# Mutations in a nanobody against ribonuclease VapC

Target, ribonuclease VapC: MIIVDTGPFVALFDKDDQHHELCKKTLREIKEPLITNSAVLTETMYLLSFSLKAQELFLDFLQMAGIISRNIDSEFIPRIRQLLHKYEDLPIDFTDASLVALAETENIRMIFTLDHRHFSIYAPKHIRRFSLIPNIET

Starting nanobody (VHH): QVQLQESGGGLVQAGGSLRLSCAASGNNAFQPHAGWYRQAPGKEREFVAGIYRDYWVDADSVKGRFTISRDNAKNTVYLQMNSLKPEDTAVYYCAALWIIAMNKYWGQGTQVTVSS

Predicted complex (target, then binder):
């Protein structure tokens, strides 16, 4: 499974996004299931609020088995709290912390994100570091 | 320029089964995302089931009774409907979502009527 962050979703559903073509290419090459959580869904809908059509296409994608979505229930809260403390100075936001916890729970190694600067810093418990797509030169 | 045509609708008794087909034509007929929706008289169109590559979901209203599948060689998506109930009576629409083209395509619909 591959975790999808907010950035790629916004890029996929906003044709004017500077990463639109990169994320389309990346999505086309993915052969594994996509997974995310309710924090990413909420952020994506907020950031797509400039276009009801973009929001509707994103909702259609979610509904038509485009992605597996996990609720952030009480089992994730202790780990999210630890991550907020650990990365206070960065700072980590709630959505990023929730995705790190999801990756640990589901034993996921790969994150589809445009925020390589932050995700390369996070040290999950189950692996040494995340594998990040798309490949972005630093 | 994708055209979708549903078939396999009809009249069936409660508890029976029916299989709907959705044939796609045009450019690259089915993308990874396809699904079924339905609209009962006087109600809004609702989601029934969707498929993404090898992964599929069904709506809570049909949970465990309907199965979506596809045959990419035939550019066809199927809805297997089992344990049919009178409340399943509706026009069933096939849909294809082309995220890469930012478009959603609809078929013309096929009537399913479940009698008690």
């Amino acid at each position: 499974m591959i975790i999808v962050d907010t950035g790629p979703f916004v890029a996929l559903f906003d044709k004017d996004d500077q990463h639109h073509e990169l994320c389309k290419k990346t999505l086309r090459e993915i052969k594994e299931p996509l997974i995310t959580n309710s924090a990413v869904l909420t952020e994506t809908m907020y950031l797509l609020s400039f276009s009801l059509k973009a929001q509707e296409l994103f909702l259609d994608f979610l509904q038509m088995a485009g992605i597996i979505s996990r609720n952030i229930d009480s089992e994730f809260i202790p780990r999210i709290r630890q991550l907020l403390h650990k990365y206070e100075d960065l700072p980590i936001d709630f959505t990023d912390a929730s995705l790190v916890a999801l990756a640990e729970t589901e034993n996921i190694r790969m994150i589809f994100t445009l925020d390589h600067r932050h995700f390369s810093i996070y040290a999950p418990k189950h692996i040494r570091r995340f594998s990040l797509i798309p490949n972005i030169e630093t | 320029q994708v055209q979708l045509q549903e078939s396999g609708g009809g009249l069936v008794q409660a508890g029976g089964s029916l299989r709907l087909s959705c044939a796609a034509s045009g450019n690259n007929a089915f993308q990874p995302h396809a699904g079924w929706y339905r609209q009962a008289p006087g109600k809004e169109r609702e989601f029934v089931a969707g498929i993404y590559r090898d992964y599929w979901v069904d709506a809570d209203s049909v949970k465990g009774r309907f199965t979506i599948s596809r045959d990419n060689a035939k550019n066809t998506v199927y809805l297997q409907m089992n344990s049919l109930k009178p409340e399943d009576t509706a026009v069933y629409y096939c849909a294809a979502l082309w995220i890469i083209a930012m478009n959603k395509y609809w078929g013309q619909g096929t009537q399913v009527t479940v009698s008690s």

The site was largely helical, with a hydrophobic patch around target L57, F61, M64 and A65. Target D60 and Q63 offered polar contacts, as did K24, R28 and the loop from I30 to P33. The nanobody met the site with all three CDRs and framework residues Y37 and F47. Numbering is sequential along each chain and follows no antibody scheme.

Nothing was measured experimentally; all structures and binding effects were predicted by computation. Each nanobody mutant was built from and compared with the best design so far, called the reference.

Mutant 1. Y55R replaced a CDR2 tyrosine that rested against target P33. Predicted affinity was lower, and the starting design remained the reference. No reliable bound structure emerged. Aromatic rings pack well against proline, so losing that pairing may have been the cost.

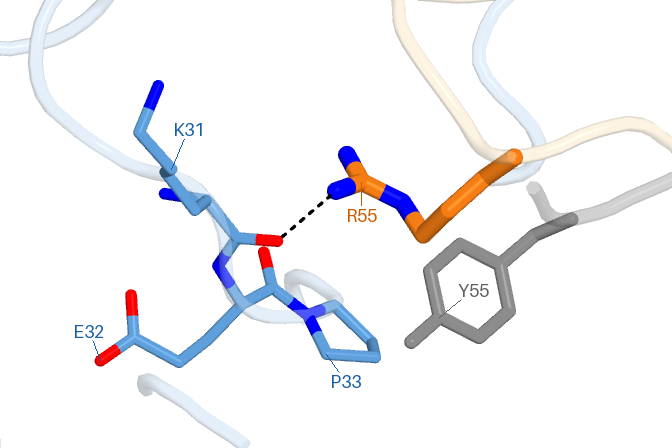
Y55R beside target K31, E32 and P33, with the old side chain in gray, the new one in orange and target residues in blue. Here and below, any dashes link polar atoms that lie close in one sampled model; the text counts only contacts that most of the models share.

Mutant 2. H33I changed a CDR1 histidine that touched target F61. The mutation was predicted to stabilize the complex greatly, and this mutant became the reference. I33 contacted both target F61 and M64, while binder Y37 gained packing with target M64 and binder Y52 with target L27. A branched hydrocarbon probably suited this hydrophobic patch better than a polar imidazole, which is costly to bury without a hydrogen-bond partner.

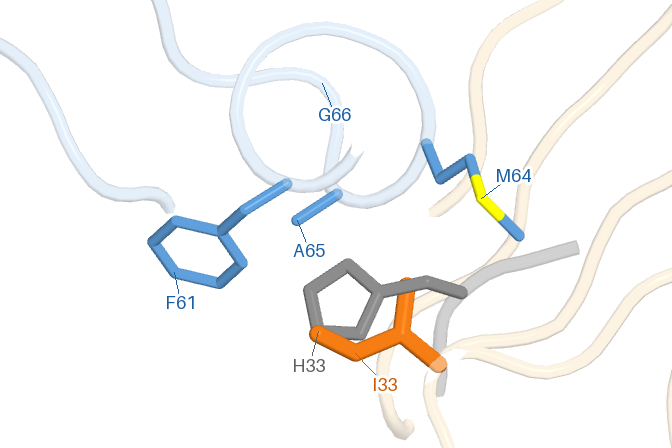
H33I with target F61, M64, A65 and G66.

Mutant 3. I100S altered a CDR3 isoleucine lying against target K24. Predicted affinity was higher, so the mutation was carried forward with H33I. S100 hydrogen-bonded to target K24, suggesting that a small polar group suited the lysine better. Other contacts shifted too: binder R53 traded its bond to the target I30 backbone for packing against target R28. Binder L97 reached target L57, binder M102 reached target A54, and binder I99 left target F61.

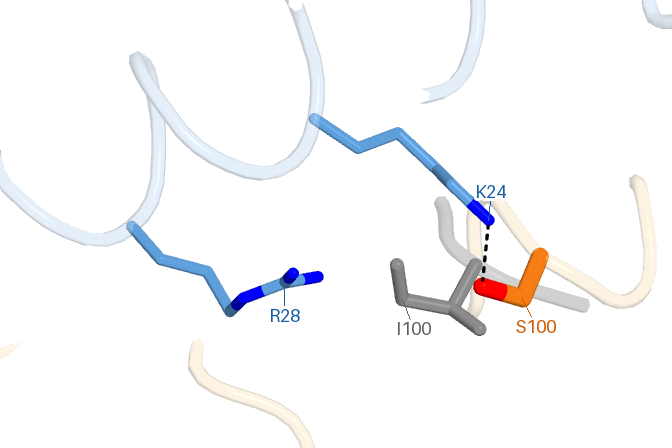
I100S with target K24 and R28.

Mutant 4. G50M+Y55W changed CDR2, where G50 grazed target M64 and Y55 lay against target P33 and G66. The pair was expected to reduce affinity sharply and was dropped. The nanobody could not be placed with confidence. Both mutations added bulk and may have crowded the interface, but their effects could not be separated.

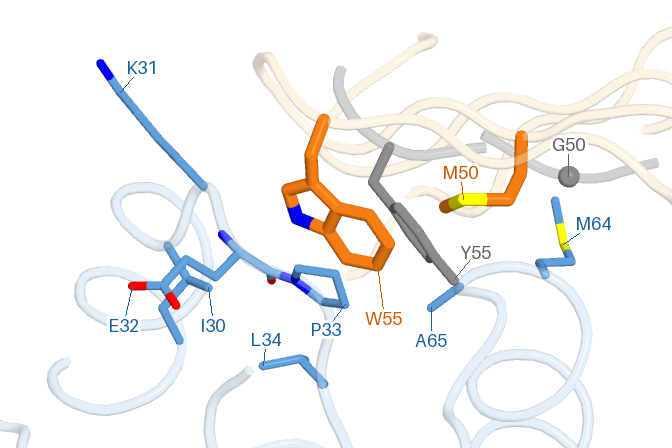
G50M+Y55W with target I30 to L34, M64 and A65.

Mutant 5. V57A+K104Y replaced a CDR2 valine touching target G66 and a CDR3 lysine that packed against target D60 and formed a salt bridge with it. Predicted affinity was much lower, and the reference stood. A57 only brushed target Q63 and G66, while Y104 contacted target L57, D60 and M64 without the salt bridge. Binder Y37 lost its hydrogen bond to target Q63, and binder R53 and L97 lost some packing. Either mutation, or both, could have disturbed the wider fit.

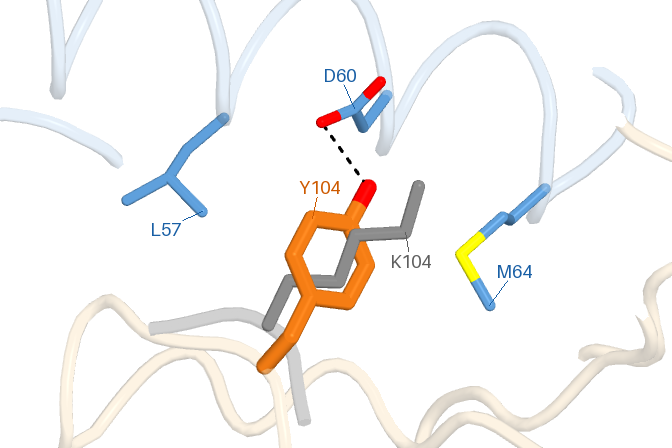
K104Y with target L57, D60 and M64.

Mutant 6. G35E put glutamate in place of a CDR1 glycine in marginal contact with target M64. It was predicted to destabilize the complex severely and was not kept. With no dependable pose, the cause remained an inference: there was probably little room for a side chain, especially a charged one beside methionine.

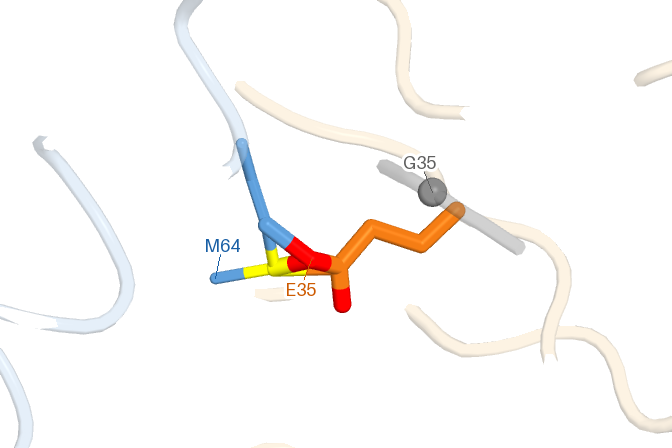
G35E beside target M64.

Mutant 7. I99Q changed a CDR3 isoleucine nestled against target L12, F13 and K24. This was predicted to weaken binding, so I99 stayed. Q99 merely skimmed target K24 and R28. The hydrogen bond from binder S100 to target K24 disappeared, as did packing of binder L97 with target L57 and binder M102 with target A54. The isoleucine seemed to act as a hydrophobic anchor that also positioned its neighbors.

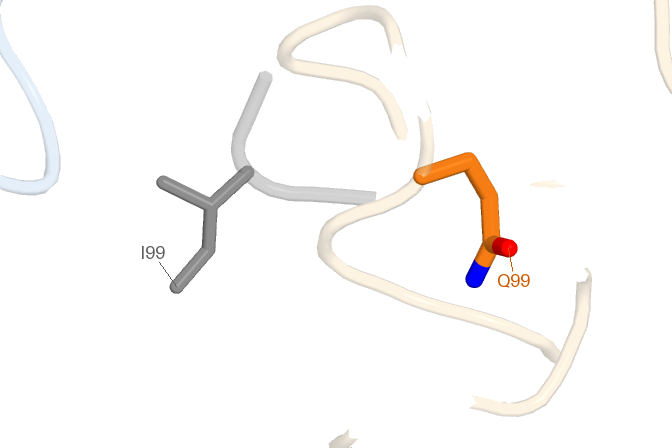
I99Q, with the old binder overlaid on the new pose and no target residue near enough to draw.

Mutant 8. L97D replaced the CDR3 leucine that covered target L57, F61 and M64. Predicted affinity was far lower, and the mutant was set aside. D97 formed a salt bridge with target R28 instead, and binder P32 also touched that arginine. Binder R53 and W98 bonded to the backbones of target I30 and L57, respectively, but binder Y37 and S100 lost their hydrogen bonds. The interface appeared to rearrange around the charge, with the new polar contacts failing to repay the lost hydrophobic packing.

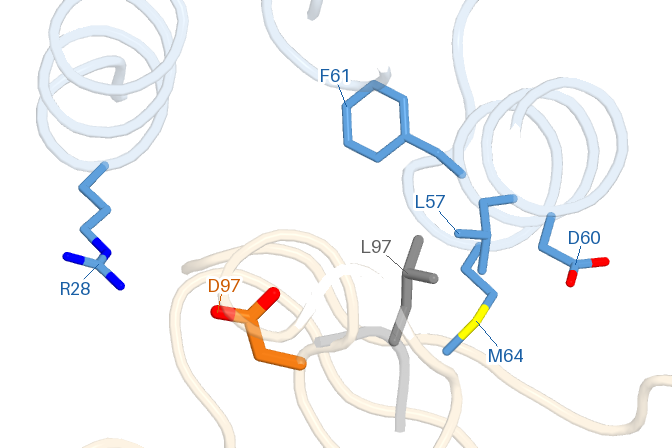
L97D with target R28, L57, D60, F61 and M64.

Mutant 9. L97Q exchanged the same leucine, on target L57, F61 and M64, for a neutral amide. The mutation was expected to reduce affinity greatly and was rejected. Q97 still packed against target F61 and M64 and hydrogen-bonded to the backbones of target L57 and F61. Stripping water from the amide probably cost more than these bonds returned, suggesting that even uncharged polarity was unwelcome here.

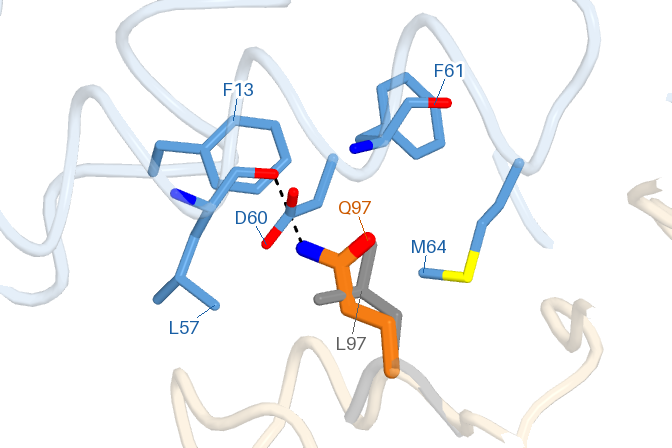
L97Q with target F13, L57, D60, F61 and M64.

Mutant 10. S100Y enlarged the CDR3 serine that hydrogen-bonded to target K24. It was predicted to destabilize the complex, and serine was retained. Y100 lay against target K24 and R28 without that bond. Binder I99 moved from target K24 back to F61, and binder L97 lost target L57. This partly undid the shifts seen with I100S, suggesting that bulky residues here seated CDR3 less well.

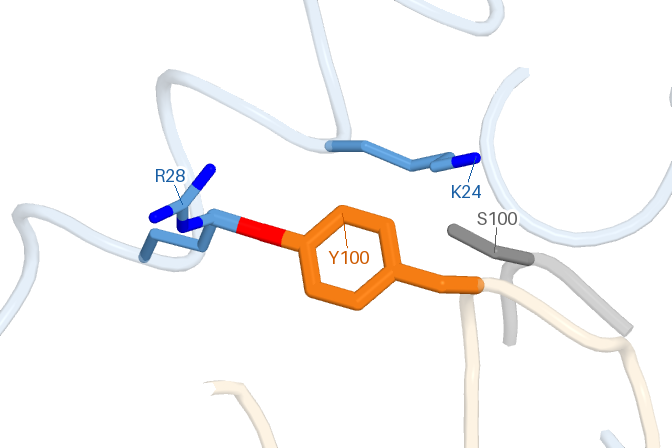
S100Y with target K24 and R28.

Mutant 11. K104L removed the CDR3 charge that paired with target D60. Predicted affinity was essentially unchanged, and the reference kept K104. L104 packed against target D60 and M64. The added hydrophobic contact may have offset the lost salt bridge, or the bridge may have contributed little. Its loss alone was therefore unlikely to explain mutant 5.

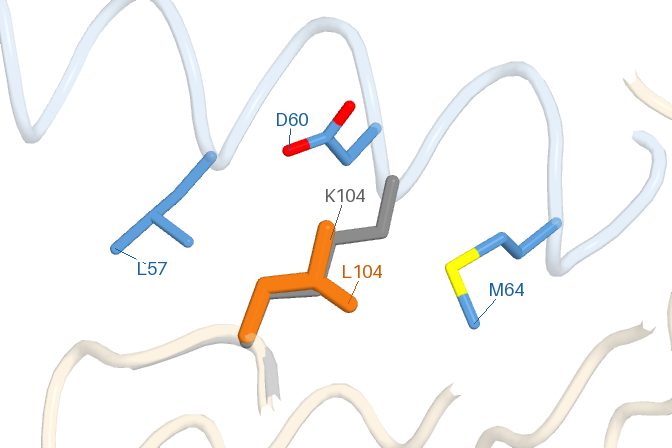
K104L with target L57, D60 and M64.

Mutant 12. L97K introduced a positive charge where leucine met target L57, F61 and M64. Binding was predicted to weaken drastically, leaving the reference as it was. No trustworthy complex was obtained. Together with aspartate and glutamine, lysine pointed to a need for a nonpolar side chain at this position.

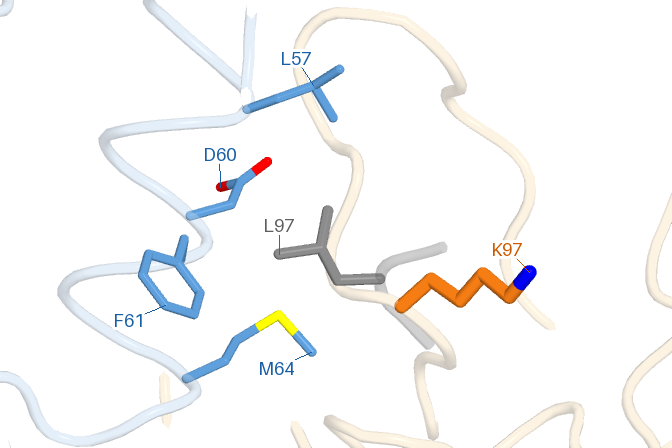
L97K overlaid on the reference pose, with target L57, D60, F61 and M64.

Mutant 13. I33H+L97S restored the original CDR1 histidine and shortened the CDR3 leucine. Both outgoing residues touched target F61 and M64, and L97 also touched target L57. The pair was predicted to destabilize the complex strongly and was discarded. The binding mode was uncertain. Making both positions polar probably left the patch poorly covered, although the share due to serine was not isolated.

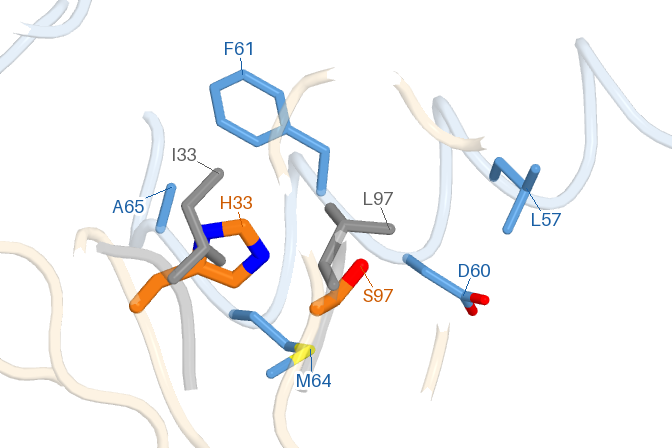
I33H+L97S with target L57, D60, F61, M64 and A65.

Mutant 14. G50D added a carboxylate at the CDR2 glycine that lightly touched target M64. Predicted affinity was much lower, so glycine remained. There was no convincing pose to inspect. Tight space would fit both this result and mutant 4, and burying a charge may have added to the cost.

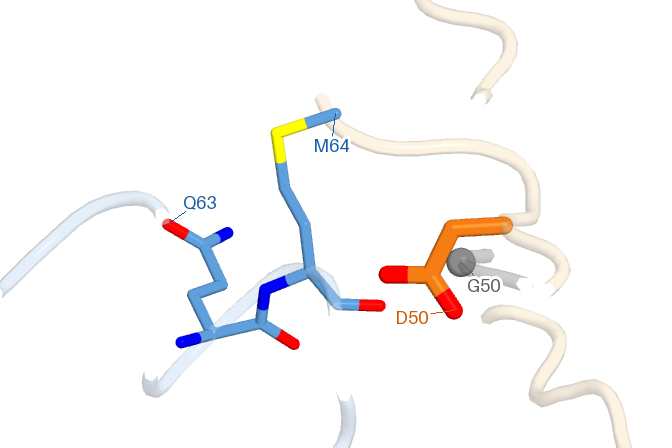
G50D with target Q63 and M64.

Mutant 15. G35D placed aspartate at the CDR1 glycine just within reach of target M64. Like G35E, it was predicted to weaken binding greatly and was not adopted. Again no reliable placement was found. Shortening the acid offered no rescue, but with only acids tried here, crowding and charge could not be told apart.

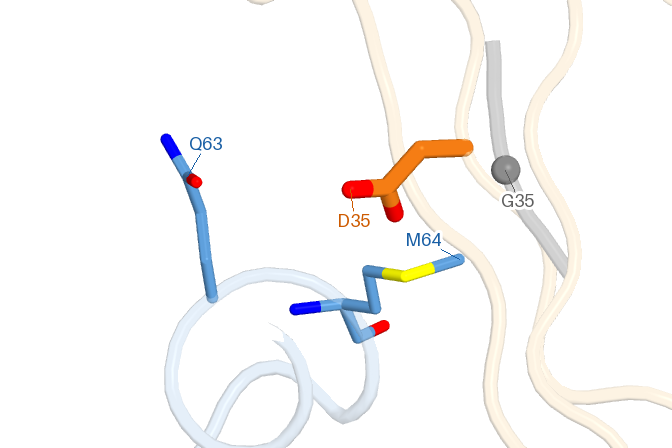
G35D with target Q63 and M64.

Mutant 16. I33F+I51L changed the CDR1 isoleucine on target F61 and M64, and a CDR2 isoleucine whose backbone hydrogen-bonded to that of target M64. The combination was expected to reduce affinity, and both isoleucines stayed. F33 kept the old contacts and added target L27 and A65, while L51 preserved the backbone bond. A hydrogen bond to target K53 passed from binder N103 to the backbone of binder M102. These contacts did not explain the decline, and neither mutation was tested alone.

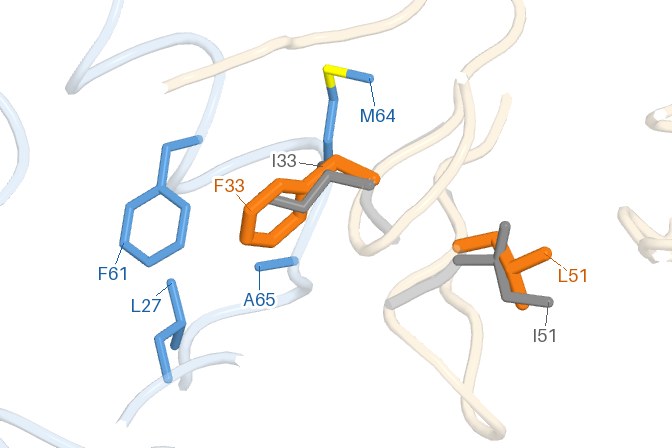
I33F+I51L with target L27, F61, M64 and A65.

Mutant 17. Q31D+Y52R replaced a CDR1 glutamine with no persistent target contact and a CDR2 tyrosine that packed against target L27 and A65 and bonded to the L27 backbone. The pair was expected to enhance affinity, and this mutant became the reference. D31 packed against target R28 and formed a salt bridge with it. R52 hydrogen-bonded to the backbones of target I30 and E32 and lay against target L34 and A65. Both changes plausibly helped, since aspartate complements a basic neighbor and arginine can reach backbone carbonyls, but neither could be credited separately.

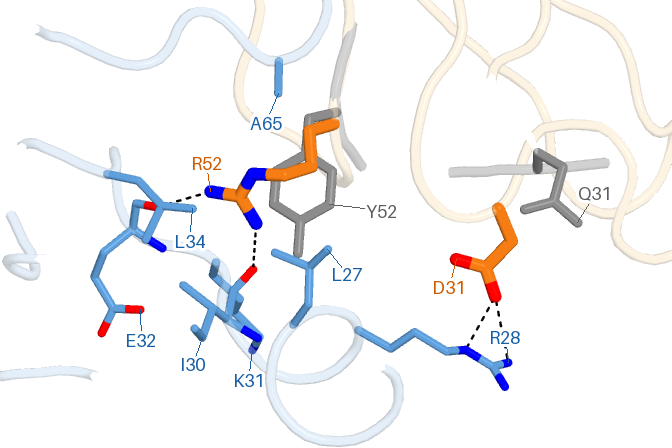
Q31D+Y52R with target L27, R28, I30, K31, E32, L34 and A65.

The best design overall carried Q31D+H33I+Y52R+I100S. Its predicted affinity was far higher than that of the starting nanobody, and its interface was modelled with confidence.

Final nanobody: QVQLQESGGGLVQAGGSLRLSCAASGNNAFDPIAGWYRQAPGKEREFVAGIRRDYWVDADSVKGRFTISRDNAKNTVYLQMNSLKPEDTAVYYCAALWISAMNKYWGQGTQVTVSS

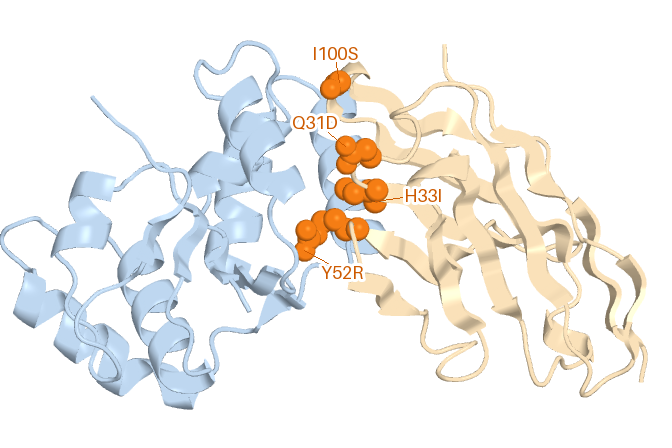
The whole final complex, with the target in pale blue, the binder in pale orange and side chains that differ from the start as orange spheres.

Above all, the predictions favored aliphatic cover for target F61 and M64, supplied by binder I33 and L97. Binder Y37 and F47 added contacts with target Q63 and M64, and the binder I51 backbone bonded to target M64. Nearby, hydrophobic I99 and M102 of CDR3 covered target F13.

Around this core, the predictions favored matched polar groups: a small hydrogen-bonding residue at binder position 100 for target K24 and, as a pair, aspartate at binder 31 for target R28 and arginine at binder 52 for the target loop backbone. Tyrosine was preferred to arginine at binder 55, against target P33, while binder 104 accepted lysine or leucine.

The predictions argued against polar or charged residues at binder 97, histidine at 33, glutamine at 99, bulk at 100, and acids in place of glycines 35 and 50. Extra hydrogen bonds or salt bridges did not make up for placing a polar side chain in the hydrophobic core.